# Reshaping a nanobody against ribosomal protein uL14A

The starting design was a 112-residue nanobody set against the eukaryotic large ribosomal subunit protein uL14A, using framework residues as well as its CDR2 and CDR3 loops.

Target sequence: MSGNGAQGTKFRISLGLPVGAIMNCADNSGARNLYIIAVKGSGSRLNRLPAASLGDMVMATVKKGKPELRKKVMPAIVVRQAKSWRRRDGVFLYFEDNAGVIANPKGEMKGSAITGPVGKECADLWPRVASNSGVVV

Starting nanobody: EVQLVESGGGLVQAGGSLRLSCVASGIGAGIYNAAWYRQPPGNERDWVATILNGETYYADSVKGRFTVSRDNAKNTLYLQMNSLEPEDTATYYCWDINRKIWGQGTLVTVSS

Backbone model:
């Protein structure tokens, strides 16, 4: 999927997290929230919009959390989105919140655990996130 | 209706400086929240800098060398690029966050 000649199906995860959105931090890094300031184009098409959906990597800052984490711009991966999206079987899903986890550009998490569920679309793209996930939906 | 046009790109030697401009034109033109991205030859478009709700943010690779700013009277976003390195060679694109539109891009080439 991420540039590997994916199934050639629709890429229709509704963009639920625009730049300027705040999401919860679901990892145990010490960050409580993540403020989205850009969307990374990692493995994405050339004309990609800088708004994020489940499974996207974003650039974010921490507005609440440990002082050493604040004022830094760090990559983060969206693990839950509140805006509903359609899966290929026609089912619509949504989470109760927007949430992300801090990672490095390779997708390795700063924390070691994720609170709450992780969307399958995210877990399929990011093995390190999947391995730290308790529940994948 | 509103279009973004980047300018100011060109060939510059390593260590040099350039200032890129992104001008919004059309009815109701104004740039408030915006970002710069760049696309190196043969690579994906990468984030460079953002100005959002009065705050500025920079990718680690450009922090301290690049400055994003805005001139409200001219509906113009700027990217001041100092201490340029060959790795900064790319087509630079302006992105209007509120309108979700890209500019056409301006090529910057940094030679050794």
């Amino acid at each position: 999927m991420s540039g590997n000649g994916a199934q050639g199906t629709k890429f229709r995860i509704s963009l639920g997290l625009p730049v300027g959105a705040i999401m919860n931090c679901a990892d145990n890094s010490g960050a409580r929230n993540l403020y989205i300031i850009a969307v990374k184009g990692s493995g994405s098409r050339l004309n990609r919009l800088p708004a994020a959906s489940l499974g996207d990597m974003v650039m974010a800052t921490v507005k609440k959390g440990k002082p050493e984490l604040r004022k830094k711009v760090m990559p983060a991966i969206v693990v839950r989105q509140a805006k509903s999206w359609r899966r290929r079987d026609g089912v619509f899903l949504y989470f109760e919140d927007n949430a992300g986890v801090i990672a490095n550009p390779k997708g390795e998490m700063k924390g070691s655990a994720i609170t709450g569920p992780v969307g399958k679309e995210c877990a399929d793209l990011w093995p390190r996130v999947a391995s730290n996930s308790g529940v994948v939906v | 209706e509103v279009q973004l046009v980047e300018s100011g790109g060109g060939l510059v030697q390593a260590g040099g400086s350039l200032r890129l401009s992104c001008v919004a034109s059309g009815i109701g033109a104004g740039i408030y929240n915006a970002a710069w991205y760049r696309q190196p030859p043969g690579n994906e478009r990468d984030w460079v800098a953002t100005i959002l709700n009065g705050e500025t943010y920079y990718a680690d690779s450009v922090k301290g060398r690049f400055t994003v700013s805005r001139d409200n009277a001219k509906n113009t976003l700027y990217l001041q690029m100092n201490s340029l390195e060959p790795e900064d060679t790319a087509t630079y694109y302006c992105w209007d966050i509120n309108r979700k539109i890209w500019g056409q891009g301006t090529l910057v080439t940094v030679s050794s």

Residues are numbered sequentially along each chain, without an antibody scheme. All structures and effects on binding here came from computation, and none was checked by experiment.

In CDR2, the binder's Tyr57 lay across the target's Ile37, Thr61 and Val73 and hydrogen-bonded to Lys63, which also formed a salt bridge with the binder's Glu55. Thr50 hydrogen-bonded to the backbone of the target's Ile37, and Leu52 rested on its Tyr35. From the framework, Trp47 covered the target's Ile37, Ala38, Met59 and Val73. The binder's Tyr37, Trp95 and Trp102 gathered around the target's Pro50, while Ile97 met its Val19.

## CDR2 and the target's strands

Round 1 made the substitutions T50I and Y57L, which were predicted to leave the nanobody a poorer binder than the parent sequence. The variant could not be placed reliably on the target, so its contacts were unknown. Neither new side chain can form a hydrogen bond, so the links to the target's Ile37 backbone and Lys63 were both at risk.

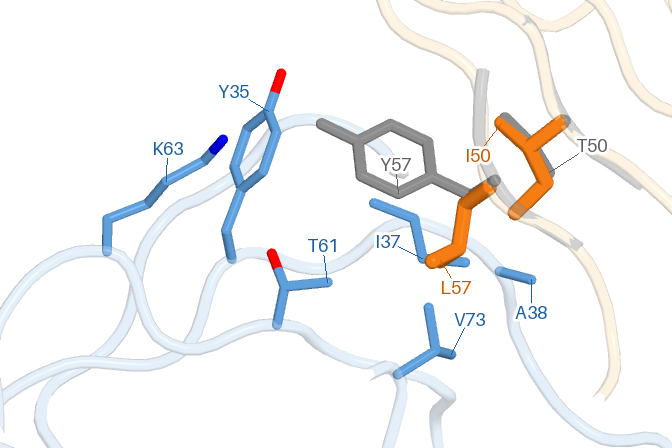
Y57L and T50I overlaid on the parent's pose near the target's Ile37, Thr61 and Lys63, with old side chains gray, new ones orange and target residues blue. Only one of the repeated predictions is pictured each time, with dashes for its possible hydrogen bonds; the discussion ignores those that don't recur across predictions.

With T50W, L52I and K100W in round 2, the binder was expected to bind much less tightly. No dependable pose emerged. Tryptophan may have been too bulky for threonine's place against the target's Ile37, though the changes beside its Tyr35 and Leu49 could also have contributed.

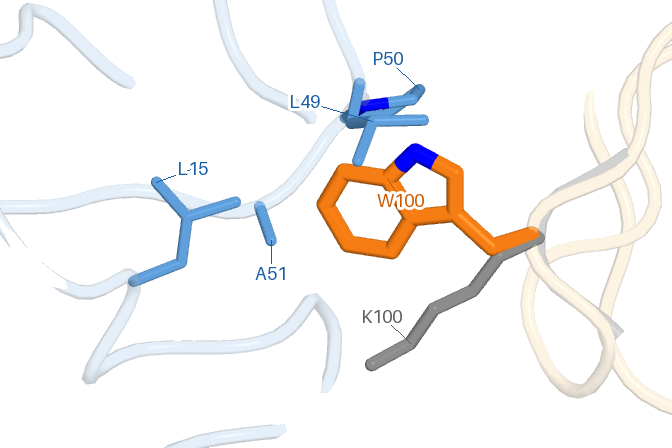
K100W on the parent's pose, beside the target's Leu49 and Pro50.

For round 3, the model suggested that I31M, L52H and N53E hindered recognition of the target. The binder's Ile31 had made no lasting contact, while Leu52 leaned on the target's Tyr35 and Asn53 grazed it. Added polarity may have suited that ring poorly, but the pose was too uncertain to tell.

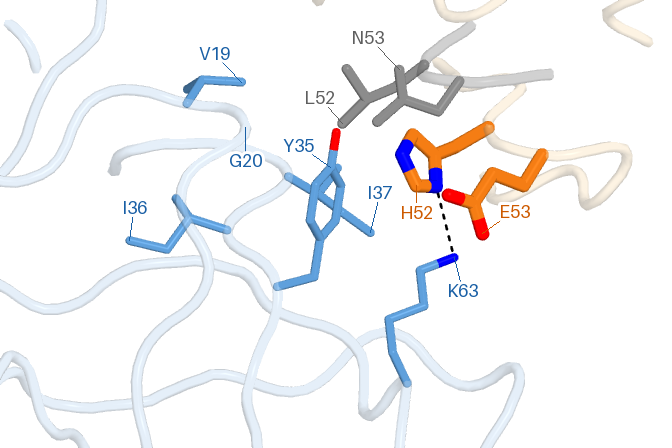
L52H and N53E near the target's Tyr35 and Ile37.

Round 4's Y57F and W95Y were predicted to leave binding about unchanged. Phe57 still covered the target's Ile37, Thr61 and Val73 despite losing the hydrogen bond to Lys63, and Tyr95 kept tryptophan's contacts with the target's Leu49 and Pro50. The ring at 57 therefore seemed to matter more than its hydroxyl. The parent sequence was retained.

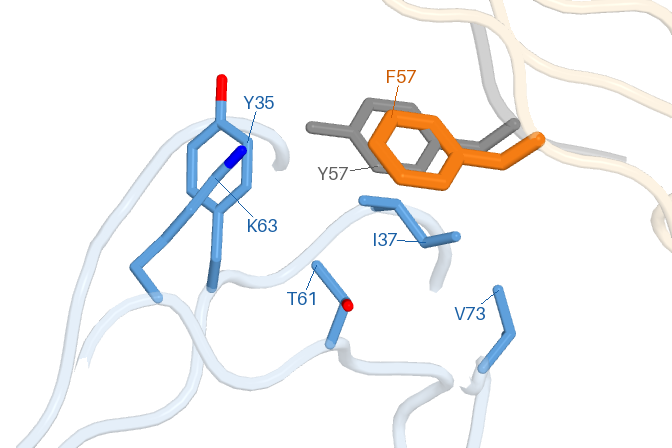
Y57F among the target's Ile37, Thr61, Lys63 and Val73.

With Y57R and I97M in round 5, binding was expected to be far weaker. The model found no convincing placement. Arginine would have brought a positive charge to a largely nonpolar patch beside the target's Lys63, a plausible mismatch, although the change facing its Val19 could not be cleared of blame.

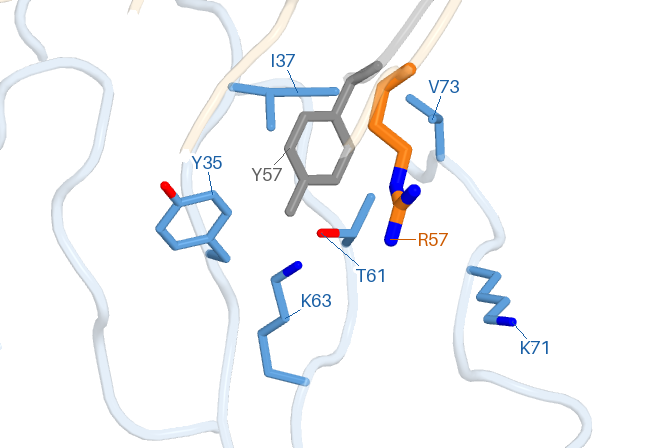
Y57R near the target's Ile37, Lys63 and Val73.

In round 6, the model suggested that T50I, L52I and K100R greatly hindered recognition. The pose was again unresolved. Lysine to arginine preserved the charge near the target's Leu49, whereas the two isoleucines removed a hydrogen-bonding group and altered the shape presented to its Tyr35 and Ile37, perhaps the larger disturbance.

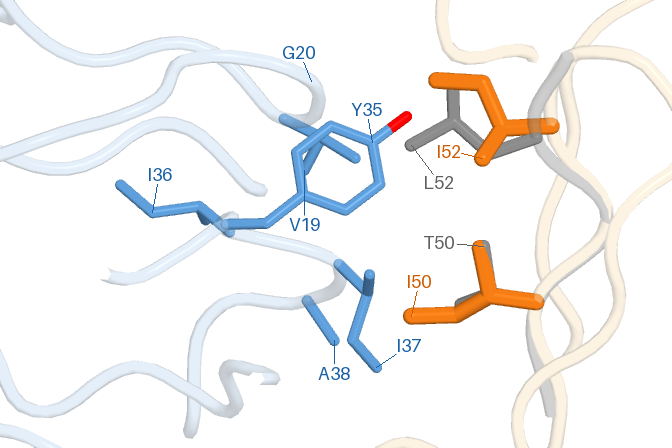
L52I and T50I on the parent's pose, by the target's Tyr35, Ile37 and Ala38.

Round 7 combined L52A, Y57D and Y58T, predicted to make a much poorer binder. The binder's Tyr58 had no persistent contact, but Leu52 and Tyr57 together covered the target's Tyr35, Ile37, Thr61 and Val73. Shrinking both probably left that surface exposed, though no trustworthy pose was available to confirm it.

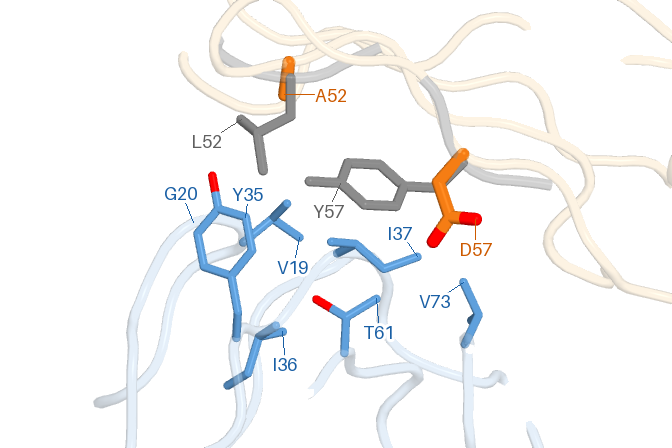
L52A and Y57D on the parent's pose, facing the target's Tyr35, Ile37 and Val73.

## The Pro50 loop and the neighboring strands

With T50V and W95L in round 8, the binder was expected to bind more tightly. Val50 gave up threonine's hydrogen bond and only brushed the target's Ile37. Leu95 stayed on the target's Pro50 but let go of Leu49. Elsewhere, the binder's Asp46 gained a salt bridge to the target's Lys40.

The local losses did not explain the gain, but the smaller residue at 95 may have let the surfaces settle differently. Both substitutions entered the parent sequence. In this design, Leu52 reached the target's Val19, Tyr35 and Ile37, Asn53 hydrogen-bonded to Tyr35, and Lys100 rested on Leu49.

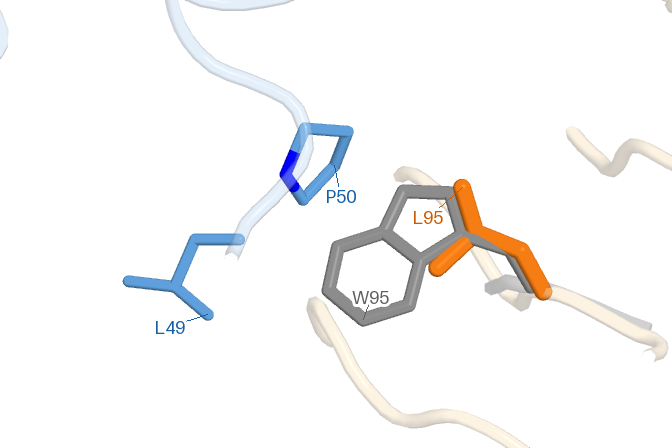
W95L beside the target's Leu49 and Pro50.

The model suggested that round 9's L52M, N53I and E55W severely hindered recognition. No reliable pose was obtained. Isoleucine could not keep Asn53's hydrogen bond to the target's Tyr35, nor tryptophan Glu55's salt bridge to Lys63, so this side of CDR2 may have lost needed polar anchors.

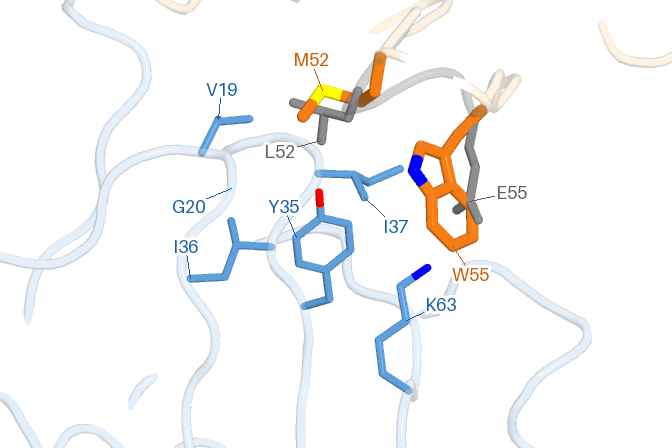
L52M and E55W on the parent's pose, near the target's Tyr35, Ile37 and Lys63.

Y57S and I97L, in round 10, were predicted to leave a poorer binder than the parent sequence. Ser57 lost the target's Ile37, Thr61 and Lys63 and scarcely reached Val73, while Leu97 only skimmed the target's Val19. Serine's hydroxyl was apparently no replacement for a broad ring, and packing thinned at both sites.

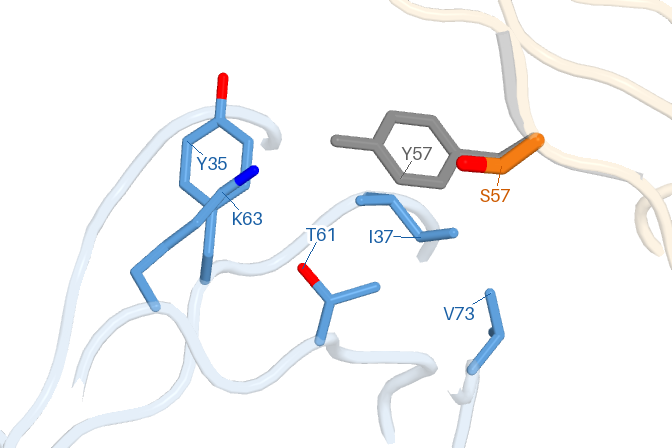
Y57S opposite the target's Ile37, Thr61 and Val73.

With Y57L and K100I in round 11, the binder was expected to bind far less tightly, and its placement was uncertain. Leucine lacks tyrosine's flat face and reach over the target's Ile37, Thr61 and Val73. Isoleucine also shortened the side chain meeting the target's Leu49, so either could have been responsible.

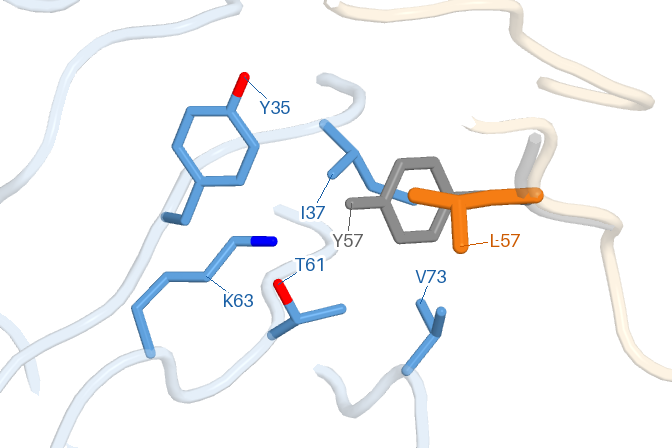
Y57L on the parent's pose, near the target's Ile37, Thr61 and Val73.

In round 12, the model suggested that L52I, N53F and K100R hindered recognition. Ile52 withdrew from the target's Val19 and Tyr35 and kept only a faint touch on Ile37. Phe53 lay against Tyr35 without asparagine's hydrogen bond, while Arg100 maintained the contact with Leu49. The cost thus seemed to lie in CDR2, where isoleucine's branching close to the backbone may have limited its reach.

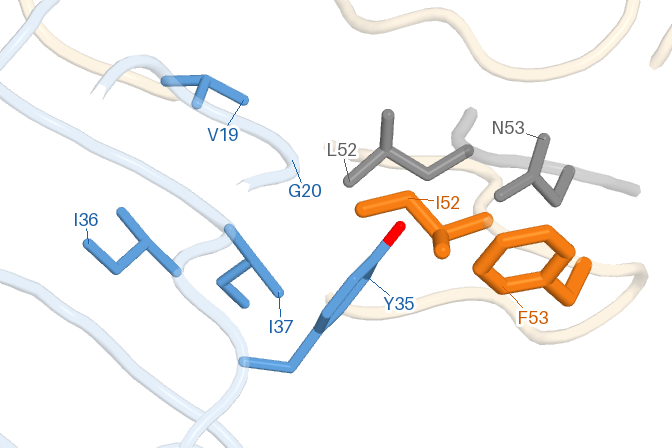
L52I and N53F beside the target's Val19, Tyr35 and Ile37.

## Around the target's Ile37, Lys63 and Val73

Round 13 introduced N53R and Y57R, predicted to give a far poorer binder. The model could not settle on a pose. Two arginines replaced the hydrogen-bond partner of the target's Tyr35 and the ring over its Ile37. As in round 5, repulsion from the target's Lys63 and nearby basic residues was a possible cause.

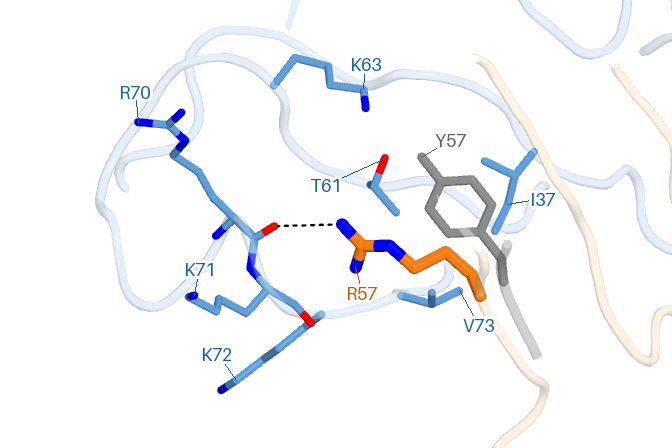
Y57R with the target's Lys63, Arg70, Lys71 and Val73.

With Y57H and L95V in round 14, binding was expected to weaken. His57 kept the target's Ile37 but lost Thr61, Val73 and the bond to Lys63. Val95 hardly reached the target's Pro50, and the binder's Tyr93 lost contact with the target's Leu46. Both smaller side chains apparently left space that nothing else filled.

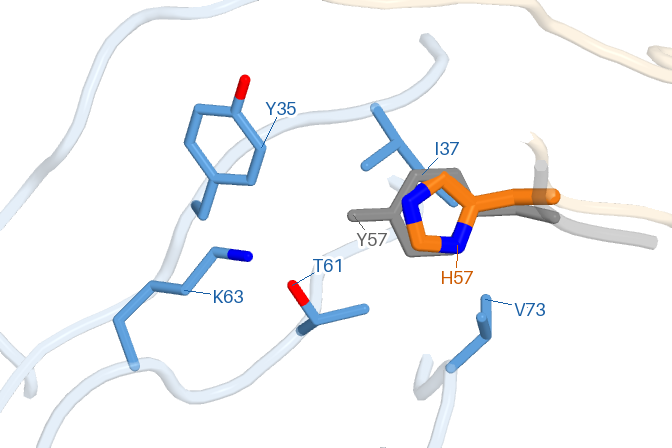
Y57H near the target's Ile37, Thr61 and Val73.

For round 15, the model suggested that L52Y, E55Q and Y57H enhanced recognition. The pose shifted, and Tyr52 took over Tyr57's former role, covering the target's Ile37, Thr61 and Val73 and hydrogen-bonding to Lys63. It also kept leucine's contact with Tyr35, though not with Val19. Gln55 exchanged the Lys63 salt bridge for hydrogen bonds to the backbone of the target's Lys71 and Val73, and lay against Lys72 and Val73. His57 now sat on the target's Met59 and Val73.

The shift reached beyond CDR2. The binder's Tyr37 gained a hydrogen bond to the target's Val39 backbone, and Ile97 moved onto the target's Ile37. Trp47 left the target's Ile37 and Val73 and picked up Lys40, whose salt bridge with the binder's Asp46 disappeared.

Histidine at 57 may have been tolerated here, unlike in round 14, because another tyrosine covered the vacated patch. No substitution could be credited alone, and all three joined the parent sequence.

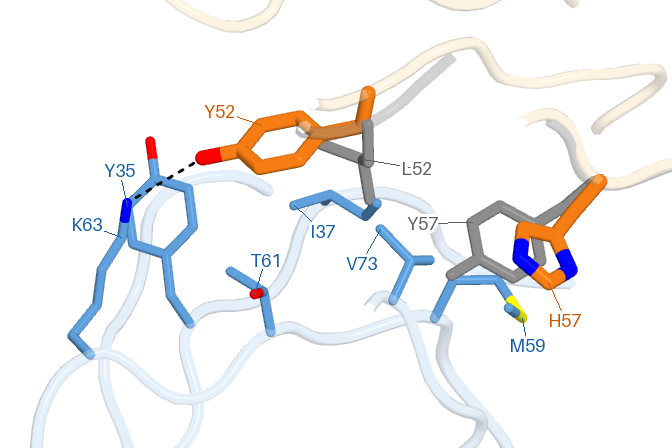
L52Y and Y57H, with the old binder laid onto the new pose, near the target's Tyr35, Ile37, Met59, Lys63 and Val73.

Round 16's V50I and I97E were predicted to leave a much poorer binder, and no credible pose was found. Val50 had lightly touched the target's Ile37 and Ala38, and Ile97 had rested on Ile37. Glutamate would have put a charge against that hydrophobic side chain, and the extra carbon at 50 may have crowded the strand. The parent sequence stood.

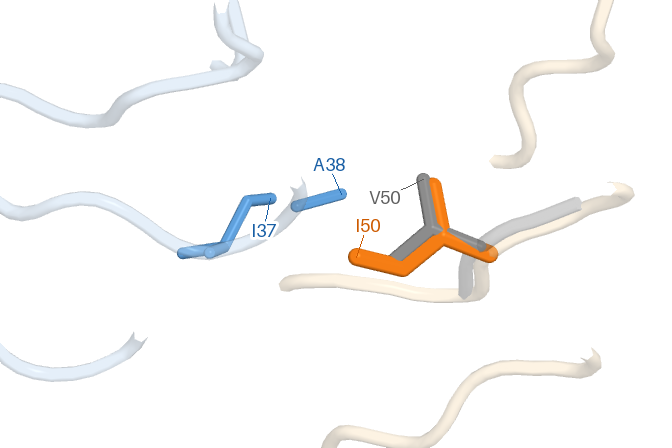
V50I on the parent's pose, beside the target's Ile37 and Ala38.

## The whole interface

The best design came from round 15 and carried T50V, L52Y, E55Q, Y57H and W95L. It was predicted to bind far better than the start, with moderate confidence in the modeled interface.

Final nanobody: EVQLVESGGGLVQAGGSLRLSCVASGIGAGIYNAAWYRQPPGNERDWVAVIYNGQTHYADSVKGRFTVSRDNAKNTLYLQMNSLEPEDTATYYCLDINRKIWGQGTLVTVSS

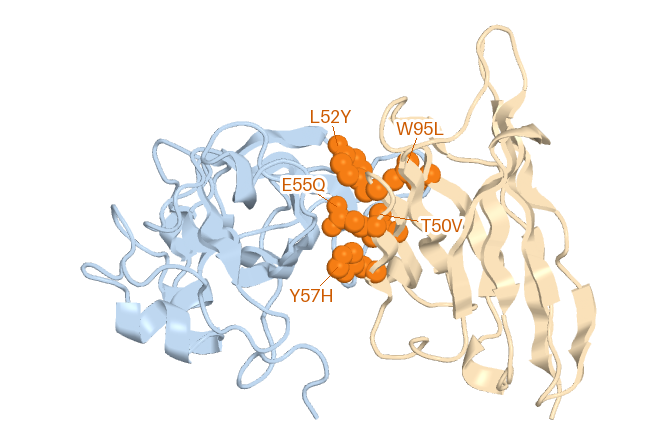
The final complex, with the target pale blue, the binder pale orange and side chains that differ from the start as orange spheres.

Above all, the predictions favored an aromatic ring over the target's Ile37, Thr61 and Val73, supplied first by binder position 57 and finally by Tyr52. Alongside Tyr52, they favored glutamine at 55 to bond with the target's backbone and histidine at 57 against its Met59. Valine at 50 and leucine at 95, which arrived together, suited the strand and the Pro50 loop, with nonpolar Ile97 meeting the target's Ile37.

The framework carried much of the rest. Tyr37 and Trp102 flanked the target's Pro50 and, like Arg45, hydrogen-bonded to the target's backbone, while Trp47 covered its Ala38, Lys40 and Met59. These positions were never varied.

The predictions disfavored variants with isoleucine or tryptophan at 50, isoleucine at 52, a nonaromatic residue at 57, valine at 95, or a replacement for Asn53 or Ile97. Each came with other substitutions, so these remained cautions about combinations. Overall, the models favored keeping the target's hydrophobic strand surface covered and free of added charge, with polar groups meeting the backbone at its edges.